# Swapping side chains on a minibinder for a VRR-NUC domain

Our target is a VRR-NUC domain-containing protein from Flavobacteriaceae.

Target sequence: MSEYTEHKAIANYIKMQYPKVIFTSDSSGIRLSIGNAKKMLALKAKYKIPDLIILHPNNDYNGLIIEIKEKSKTPYLKNGNLSTNKHIQEQNKTLEILNINGYKAVFGVGFNECKEIIDNYLKTK

Starting binder: MSREERRRELEEKMRILRRQIRRALRNIERGAEGGNTDALIIFLQILIILIAAFRELEEEMRRSS

Backbone model:
């Protein structure tokens, strides 16, 4: 399943299971009315935020941000360590900055992993 | 869902987003003080998303009034 298809499936899951939750996704989330400015800023950013953002805080975090990966492009080596690939390292640095600043920011590999992350986050009040 | 329930849901979501916008602004201020331009740009991206989400809810609230 491609990353686009994973994003769409996850967005539909949130819409159906958590209809009161505020989230963004390119395929079915809130349409950004300042899209040109966002695109310009993102093109210049070395560290680009992921497209899946749950804007609801819980007791522990200001929001949940997931860099969705299809299983064939997992960010992890077989030993469990993060890949040394430059793109993956840049994505991980973005997630680290978000976590230091109060967001839960993680990779999510495939639909089932992302579903579990979302469910656990939204169960925490 | 009644019109009143929908309006109250929109008001609650907008309160959440206002608080989130203030938090993003605080993160931008910290990045500026520390000279951390990567954090600044990351939280500018978040702020743009929050503002867009808030504007969408404002539009929806206007239609439900």
């Amino acid at each position: 399943m491609s990353e686009y298809t994973e994003h769409k499936a996850i967005a539909n899951y949130i819409k159906m299971q958590y209809p009161k939750v505020i989230f963004t996704s390119d395929s079915s989330g809130i349409r950004l009315s300042i899209g040109n400015a966002k695109k310009m800023l993102a093109l210049k950013a070395k560290y680009k935020i992921p497209d899946l953002i749950i804007l609801h805080p819980n007791n522990d975090y200001n929001g949940l941000i997931i860099e969705i990966k299809e299983k064939s492009k997992t960010p992890y080596l077989k030993n469990g360590n993060l890949s040394t690939n430059k793109h993956i390292q840049e994505q991980n640095k973005t997630l680290e900055i978000l976590n230091i600043n109060g967001y839960k920011a993680v990779f999510g590999v495939g639909f089932n992993e992302c579903k579990e992350i979302i469910d656990n986050y939204l169960k925490t009040k | 869902m009644s019109r009143e329930e929908r309006r109250r849901e929109l008001e609650e979501k907008m309160r959440i987003l206002r608080r989130q916008i203030r938090r993003a602004l605080r993160n931008i201020e910290r990045g500026a003080e520390g000279g951390n331009t990567d954090a600044l740009i990351i939280f500018l991206q978040i702020l743009i998303i929050l503002i867009a989400a808030f504007r969408e809810l404002e539009e929806e609230m206007r239609r439900s009034s």

Every structure here is computed rather than measured, as is every verdict on whether a swap helps, hurts or leaves binding alone.

## Round 1: Asn27→His

We begin with Asn27→His, which is predicted to be neutral. On the binder's first helix, Asn27 rests against the target's Asn101. Histidine adds hydrogen bonds to that residue's side chain and backbone, but the binder's Arg30 loses its own bond there, so the changes may cancel. The starting design remains our template, the best so far.

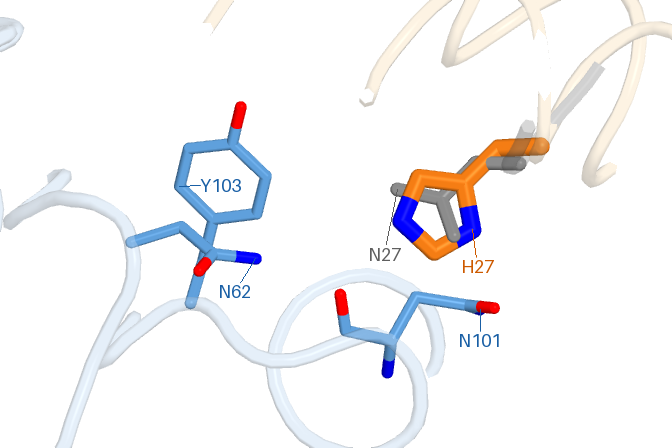
Asn27→His beside target Asn101 and Tyr103, with the old side chain gray, the new one orange and target residues blue. The close-ups each come from a single predicted structure, whose polar contacts are dashed; some don't hold up in repeat predictions, and the text doesn't count them.

## Round 2: Lys13→Glu + Ala52→Glu

With Lys13→Glu + Ala52→Glu, predicted binding is weaker. Position 13 keeps the target's Ile22 but loses Lys20. On the second helix, position 52 leaves the target's Leu32 and Ile34, while binder Ala53 and Glu56 lose target Ile30. Carboxylates may suit these greasy surroundings poorly, though we can't separate the swaps. We keep neither.

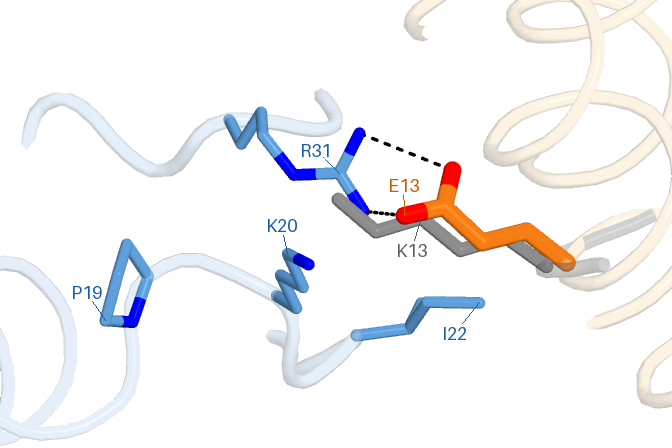
Lys13→Glu with target Pro19, Lys20 and Ile22.

## Round 3: Ala52→Lys

Ala52→Lys is predicted to be tolerated. Lysine gives up the target's Leu32 but holds Ile34, perhaps through its long hydrocarbon stem. The contacts with target Ile30 vanish again, so they seem dispensable. The template stays.

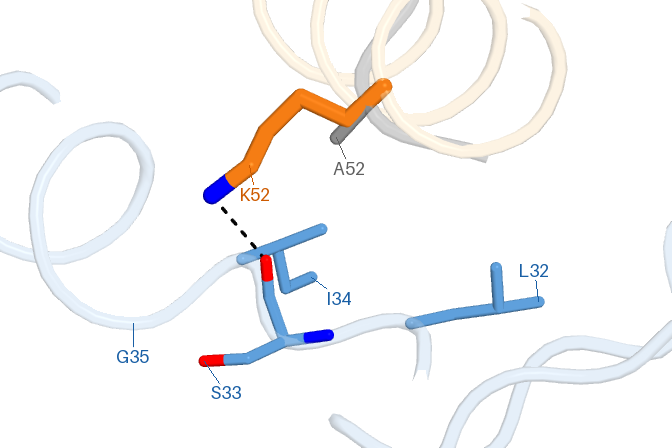
Ala52→Lys near target Leu32 and Ile34.

## Round 4: Ile42→Val

Ile42→Val leaves predicted affinity about the same. The binder's isoleucine touches the target's Tyr47, Ile49, Thr94, Ile97 and Leu98. Valine, a carbon shorter, reaches only Ile97 and Leu98, which apparently suffices. With nothing gained, we keep isoleucine.

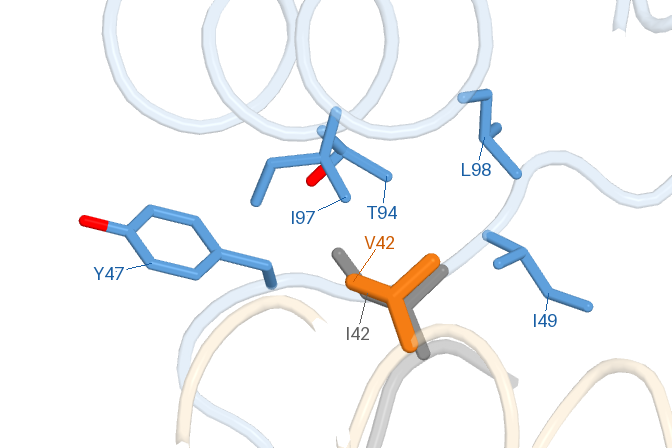
Ile42→Val among target Tyr47, Ile49, Thr94, Ile97 and Leu98.

## Round 5: Gln20→Phe

For Gln20→Phe, predicted affinity increases. The binder's glutamine hydrogen-bonds to the target backbone at Leu55 and Asn62. Phenylalanine cannot, but lies against both residues, plus Pro57 and Tyr103. Covering this largely nonpolar patch is probably worth more than bonds that water could also supply. This becomes the template.

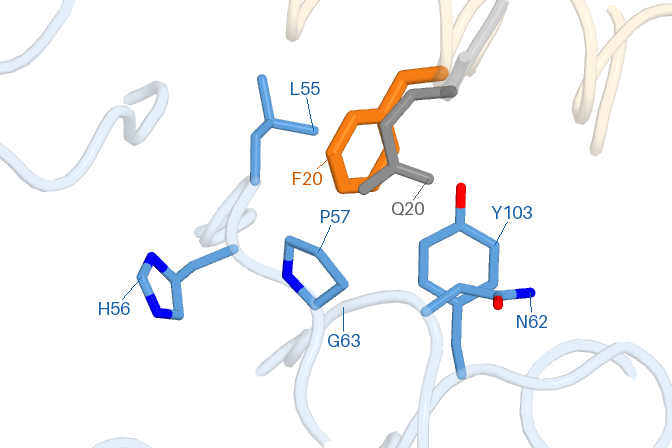
Gln20→Phe with target Leu55, Pro57, Asn62 and Tyr103.

## Round 6: Phe43→Met

Phe43→Met is predicted to be deleterious. The binder's ring spans the target's Leu98, Asn101 and Tyr103, whereas methionine meets only Asn101. Binder Phe20 also loses target Tyr103. A flexible chain seems a poor substitute for a broad ring here, and Phe43 stays.

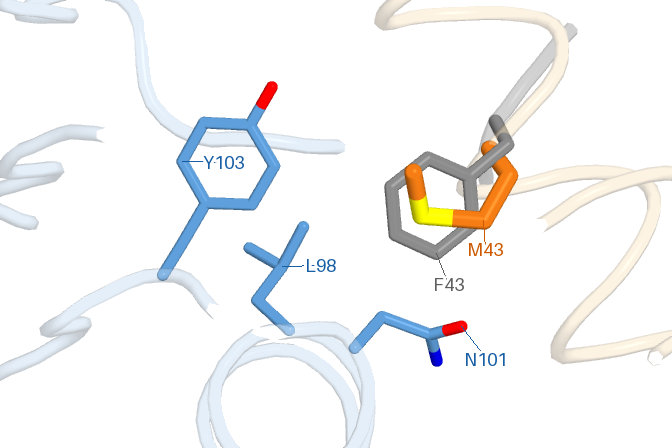
Phe43→Met beside target Leu98, Asn101 and Tyr103.

## Round 7: Lys13→Leu + Phe43→Ala

Predicted affinity is lower with Lys13→Leu + Phe43→Ala. Leucine touches the target's Ile22, as lysine does, but alanine merely grazes target Asn101. Given the previous round, we suspect the missing ring, although leucine may contribute. Both swaps are dropped.

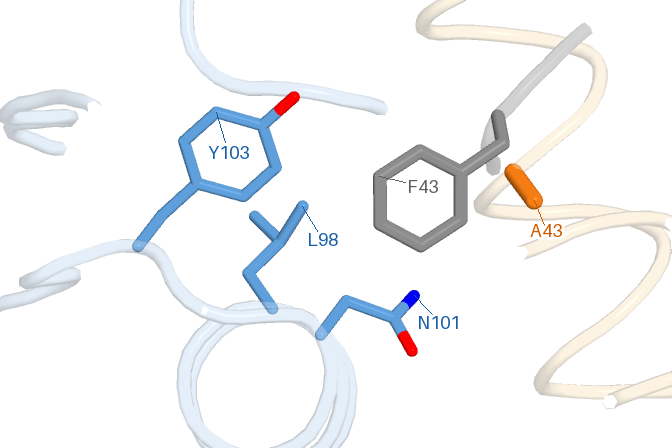
Phe43→Ala with target Leu98, Asn101 and Tyr103.

## Round 8: Thr37→Asp + Ile49→Arg

Thr37→Asp + Ile49→Arg is predicted to be advantageous. Binder position 37 has no lasting target contact before or after. At binder position 49, isoleucine lies against the target's Thr24, Lys38, Ile49 and Ile53. Arginine still touches target Ile49, and now hydrogen-bonds to Thr24 and the backbone of Pro50 and Asp51.

Notice how its stem can pack while its positive tip reaches oxygens beside an acidic residue. That makes arginine the likelier cause, though it isn't tested alone. Both swaps enter the template.

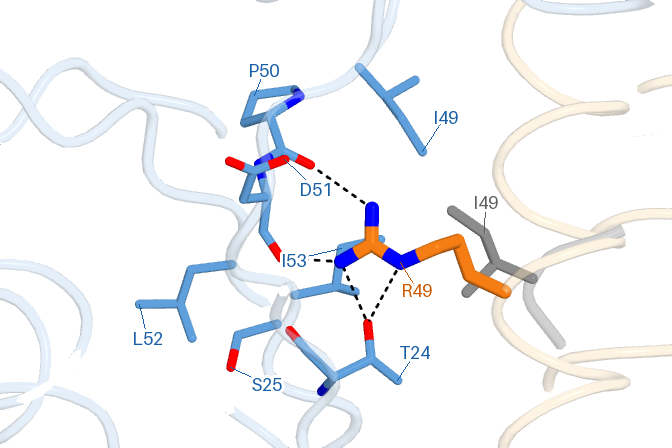
Ile49→Arg with target Thr24, Ile49, Pro50 and Asp51.

## Round 9: Leu44→Arg + Gln45→Tyr

Under Leu44→Arg + Gln45→Tyr, predicted affinity decreases. The binder's Leu44 touches target Leu41, while arginine finds no steady partner. Binder Gln45 hydrogen-bonds to the target backbone at Tyr47 and Ile49; tyrosine loses those bonds and leans on Met40, Lys44 and Ile49. Either loss could matter, and we keep the template.

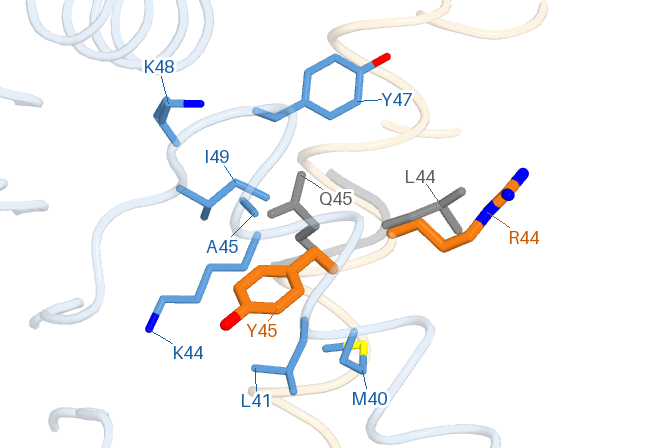
Leu44→Arg + Gln45→Tyr near target Met40, Leu41, Lys44, Tyr47 and Ile49.

## Round 10: Lys13→Pro

Lys13→Pro is predicted to be damaging. In this template, lysine hydrogen-bonds to the backbone of target Pro19 and touches Lys20 and Ile22. Proline retains only Ile22. Lacking a backbone NH, it may also unsettle the first helix. Lysine stays.

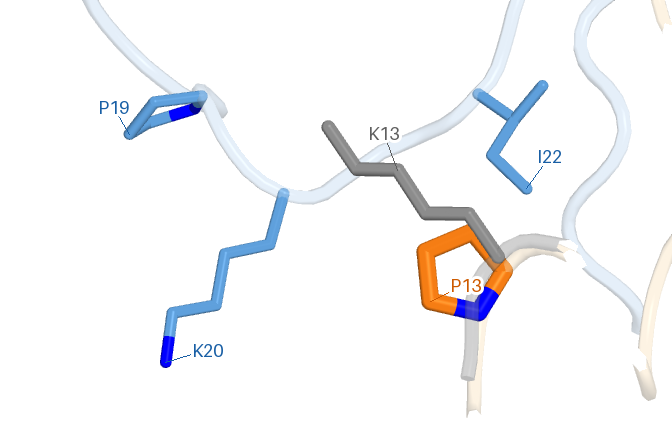
Lys13→Pro beside target Pro19, Lys20 and Ile22.

## Round 11: Lys13→Pro + Ala53→Pro

Predicted binding is weaker with Lys13→Pro + Ala53→Pro. Position 13 loses the same partners, and position 53 makes only glancing contact as either residue. Binder Ile16 and Leu17 also slip off target Ile22. Since the first proline is unfavorable alone, we can't assign a cost to the second. Neither is retained.

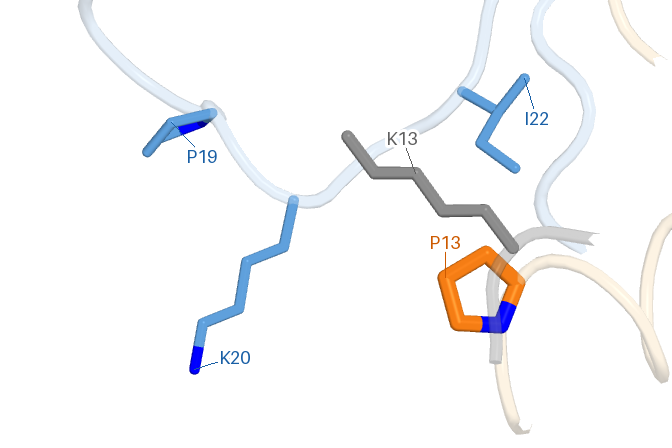
Lys13→Pro, one of the paired swaps, with target Pro19, Lys20 and Ile22.

## Round 12: Leu50→Ala

With Leu50→Ala, predicted binding is stronger. The binder's leucine sits against target Leu55, which alanine hardly reaches. But look at the first helix: binder Ile16, Leu17 and Arg19 gain contacts with target His56, Leu55 and Pro57, respectively. Removing bulk may let that helix settle, despite lost contacts with target Ile22 (from Ile16) and Leu98 (from Phe43). We have a new template.

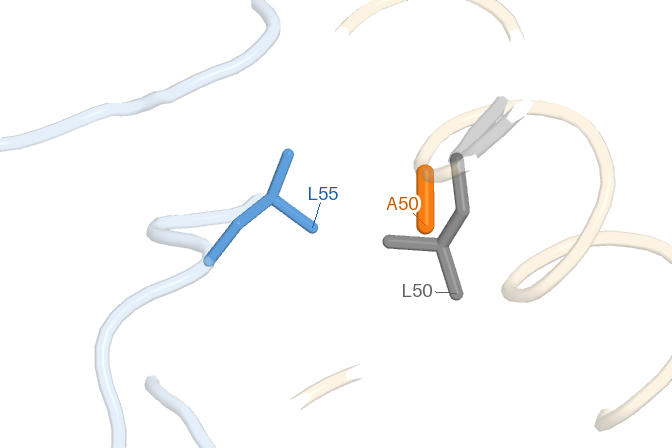
Ala in place of Leu at position 50 (Leu50→Ala), next to target Leu55.

## Round 13: Ile16→Met

Ile16→Met makes little difference to predicted affinity. Isoleucine touches the target's His56, and methionine extends to Pro57 as well. The extra reach may be offset by the cost of ordering a flexible chain. We stay with isoleucine.

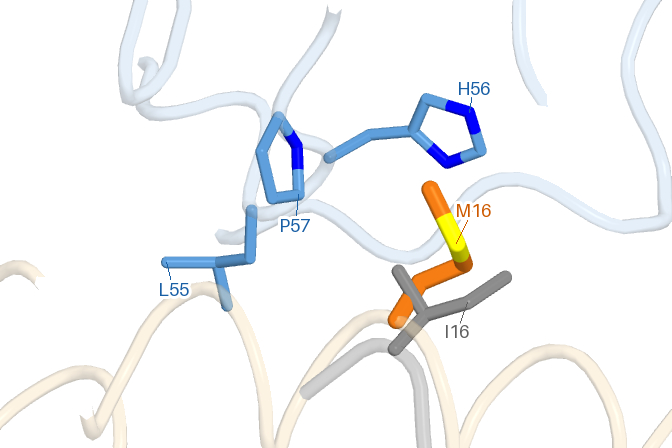
Ile16→Met with target His56 and Pro57.

## Round 14: Gly31→Asn

The swap Gly31→Asn is predicted to be neutral. Glycine has no stable target contact, while asparagine hydrogen-bonds to target Asn101. Meanwhile, binder Asn27 loses its bond to target Tyr103. As in round 1, this looks like an even trade, and the template stands.

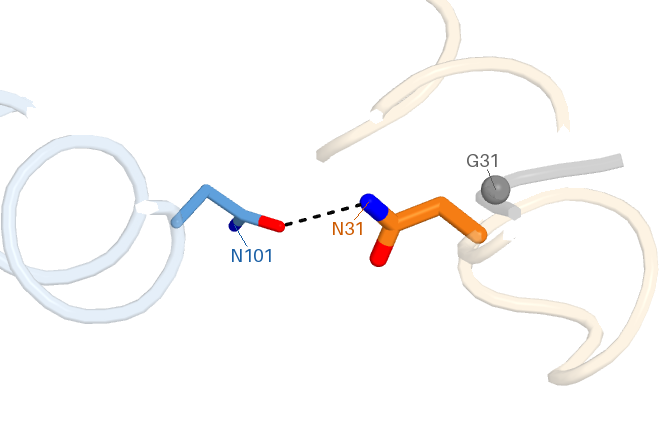
Gly31→Asn beside target Asn101.

## Round 15: Ala39→Asn + Ile42→Val

Predicted affinity holds steady with Ala39→Asn + Ile42→Val. Position 39 only skims target Ile97 before, and Ile97 and Asn101 after. Valine keeps just Leu98 of isoleucine's target partners. Those lost contacts appear to cost little, but neither swap is carried forward.

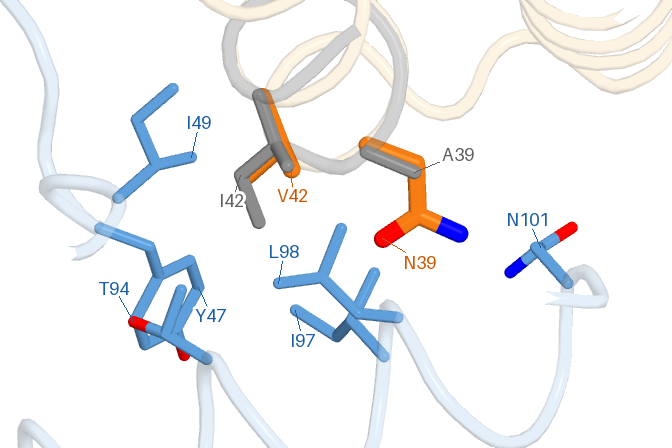
Ala39→Asn + Ile42→Val near target Ile97, Leu98 and Asn101.

## Round 16: Phe43→Met + Ala53→Leu

Phe43→Met + Ala53→Leu lowers predicted affinity. Position 43 touches target Asn101 either way, and leucine reaches target Ile30, beyond alanine's range. Elsewhere, binder Lys13, Arg23 and Asn27 lose hydrogen bonds to target Pro19, Asn62 and Tyr103, though others form. Methionine was unfavorable in an earlier template, so we can't single out leucine. We discard the pair.

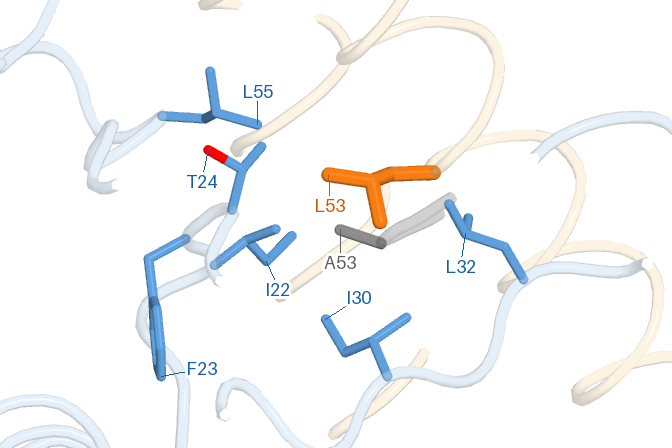
Ala53→Leu with target Ile22, Thr24, Ile30 and Leu55.

## Round 17: Glu9→Trp + Asn27→Ser

Glu9→Trp + Asn27→Ser is predicted to be deleterious. Tryptophan settles against the target's Pro19 and Lys20, which glutamate only brushes. Serine, however, loses asparagine's hydrogen bonds to target Tyr103 and the Asn101 backbone. It may simply be too short, though either swap could be responsible. The template is unchanged.

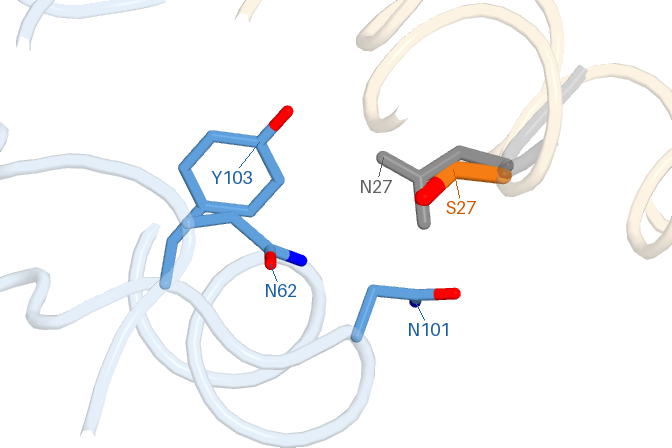
Asn27→Ser near target Asn101 and Tyr103.

## Round 18: Arg19→Tyr + Asp38→Ala

With Arg19→Tyr + Asp38→Ala, predicted binding is far weaker. Tyrosine abandons arginine's contact with target Pro57 and scarcely reaches Asn62, while position 38 still touches target Tyr47. The whole binder shifts, and its Asn27 loses its hydrogen bonds to target Asn101 and Tyr103. The local contacts don't explain so large an effect or tell us which swap drives it. We keep neither.

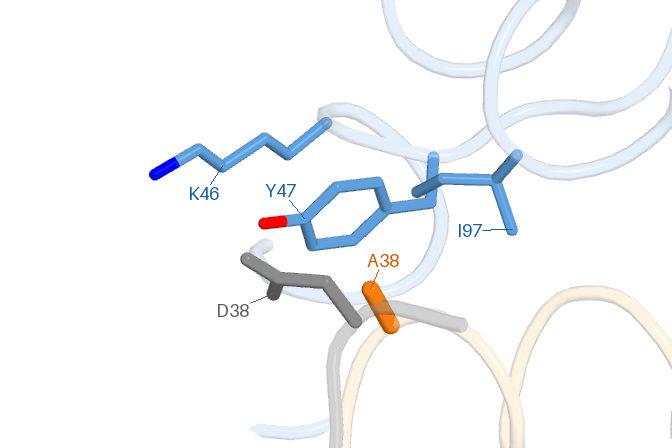
Asp38→Ala with target Lys46, Tyr47 and Ile97.

## Round 19: Ile42→Val

On the current template, Ile42→Val is predicted to be tolerated. Valine again holds the target's Ile97 and Leu98 while releasing Tyr47, Ile49 and Thr94. The smaller hydrophobic residue seems adequate but offers no advantage, so isoleucine remains.

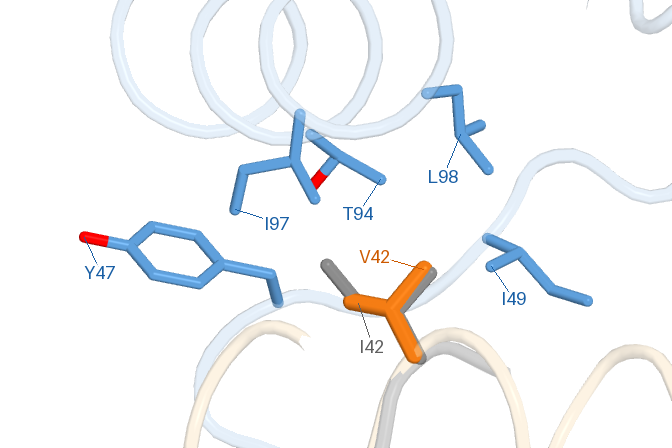
Ile42→Val amid target Tyr47, Ile49, Thr94, Ile97 and Leu98.

## The resulting design

Our best design is the template from round 12, carrying Gln20→Phe + Thr37→Asp + Ile49→Arg + Leu50→Ala. Its predicted binding is far stronger than the starting design's, and its interface is modelled with confidence.

Final binder: MSREERRRELEEKMRILRRFIRRALRNIERGAEGGNDDALIIFLQILIRAIAAFRELEEEMRRSS

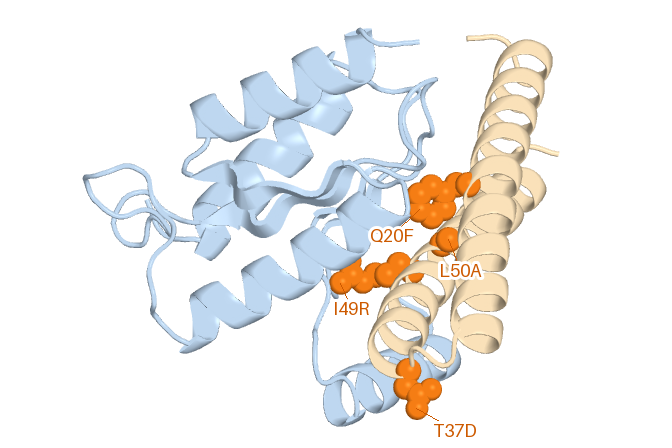
The whole final complex, with the target pale blue, the binder pale orange and side chains that differ from the start as orange spheres.

## What this target wants from a binder

On the binder's first helix, the predictions favor an aromatic ring at position 20, covering the target's Leu55, Pro57 and Tyr103. They favor lysine at 13, reaching the backbone of target Pro19, and a hydrogen-bonding side chain at 27, asparagine or histidine, near target Asn101.

On the second helix, they favor arginine at 49, introduced together with Asp37. In the final model it forms a salt bridge with target Asp51 and bonds to Thr24 and nearby backbone, despite the like charge of target Lys38 close by. Binder position 50 does better with alanine than leucine, 43 prefers phenylalanine, and 42 accepts isoleucine or valine against target Leu98. Binder Gln45, which bonds to the target backbone, seems worth preserving, though it is only changed in a pair.

The predictions argue against proline at binder position 13, removing the ring at 43, placing glutamates at both 13 and 52, and especially combining Arg19→Tyr + Asp38→Ala. They also give no reward for new hydrogen bonds to target Asn101 that come at the expense of existing ones.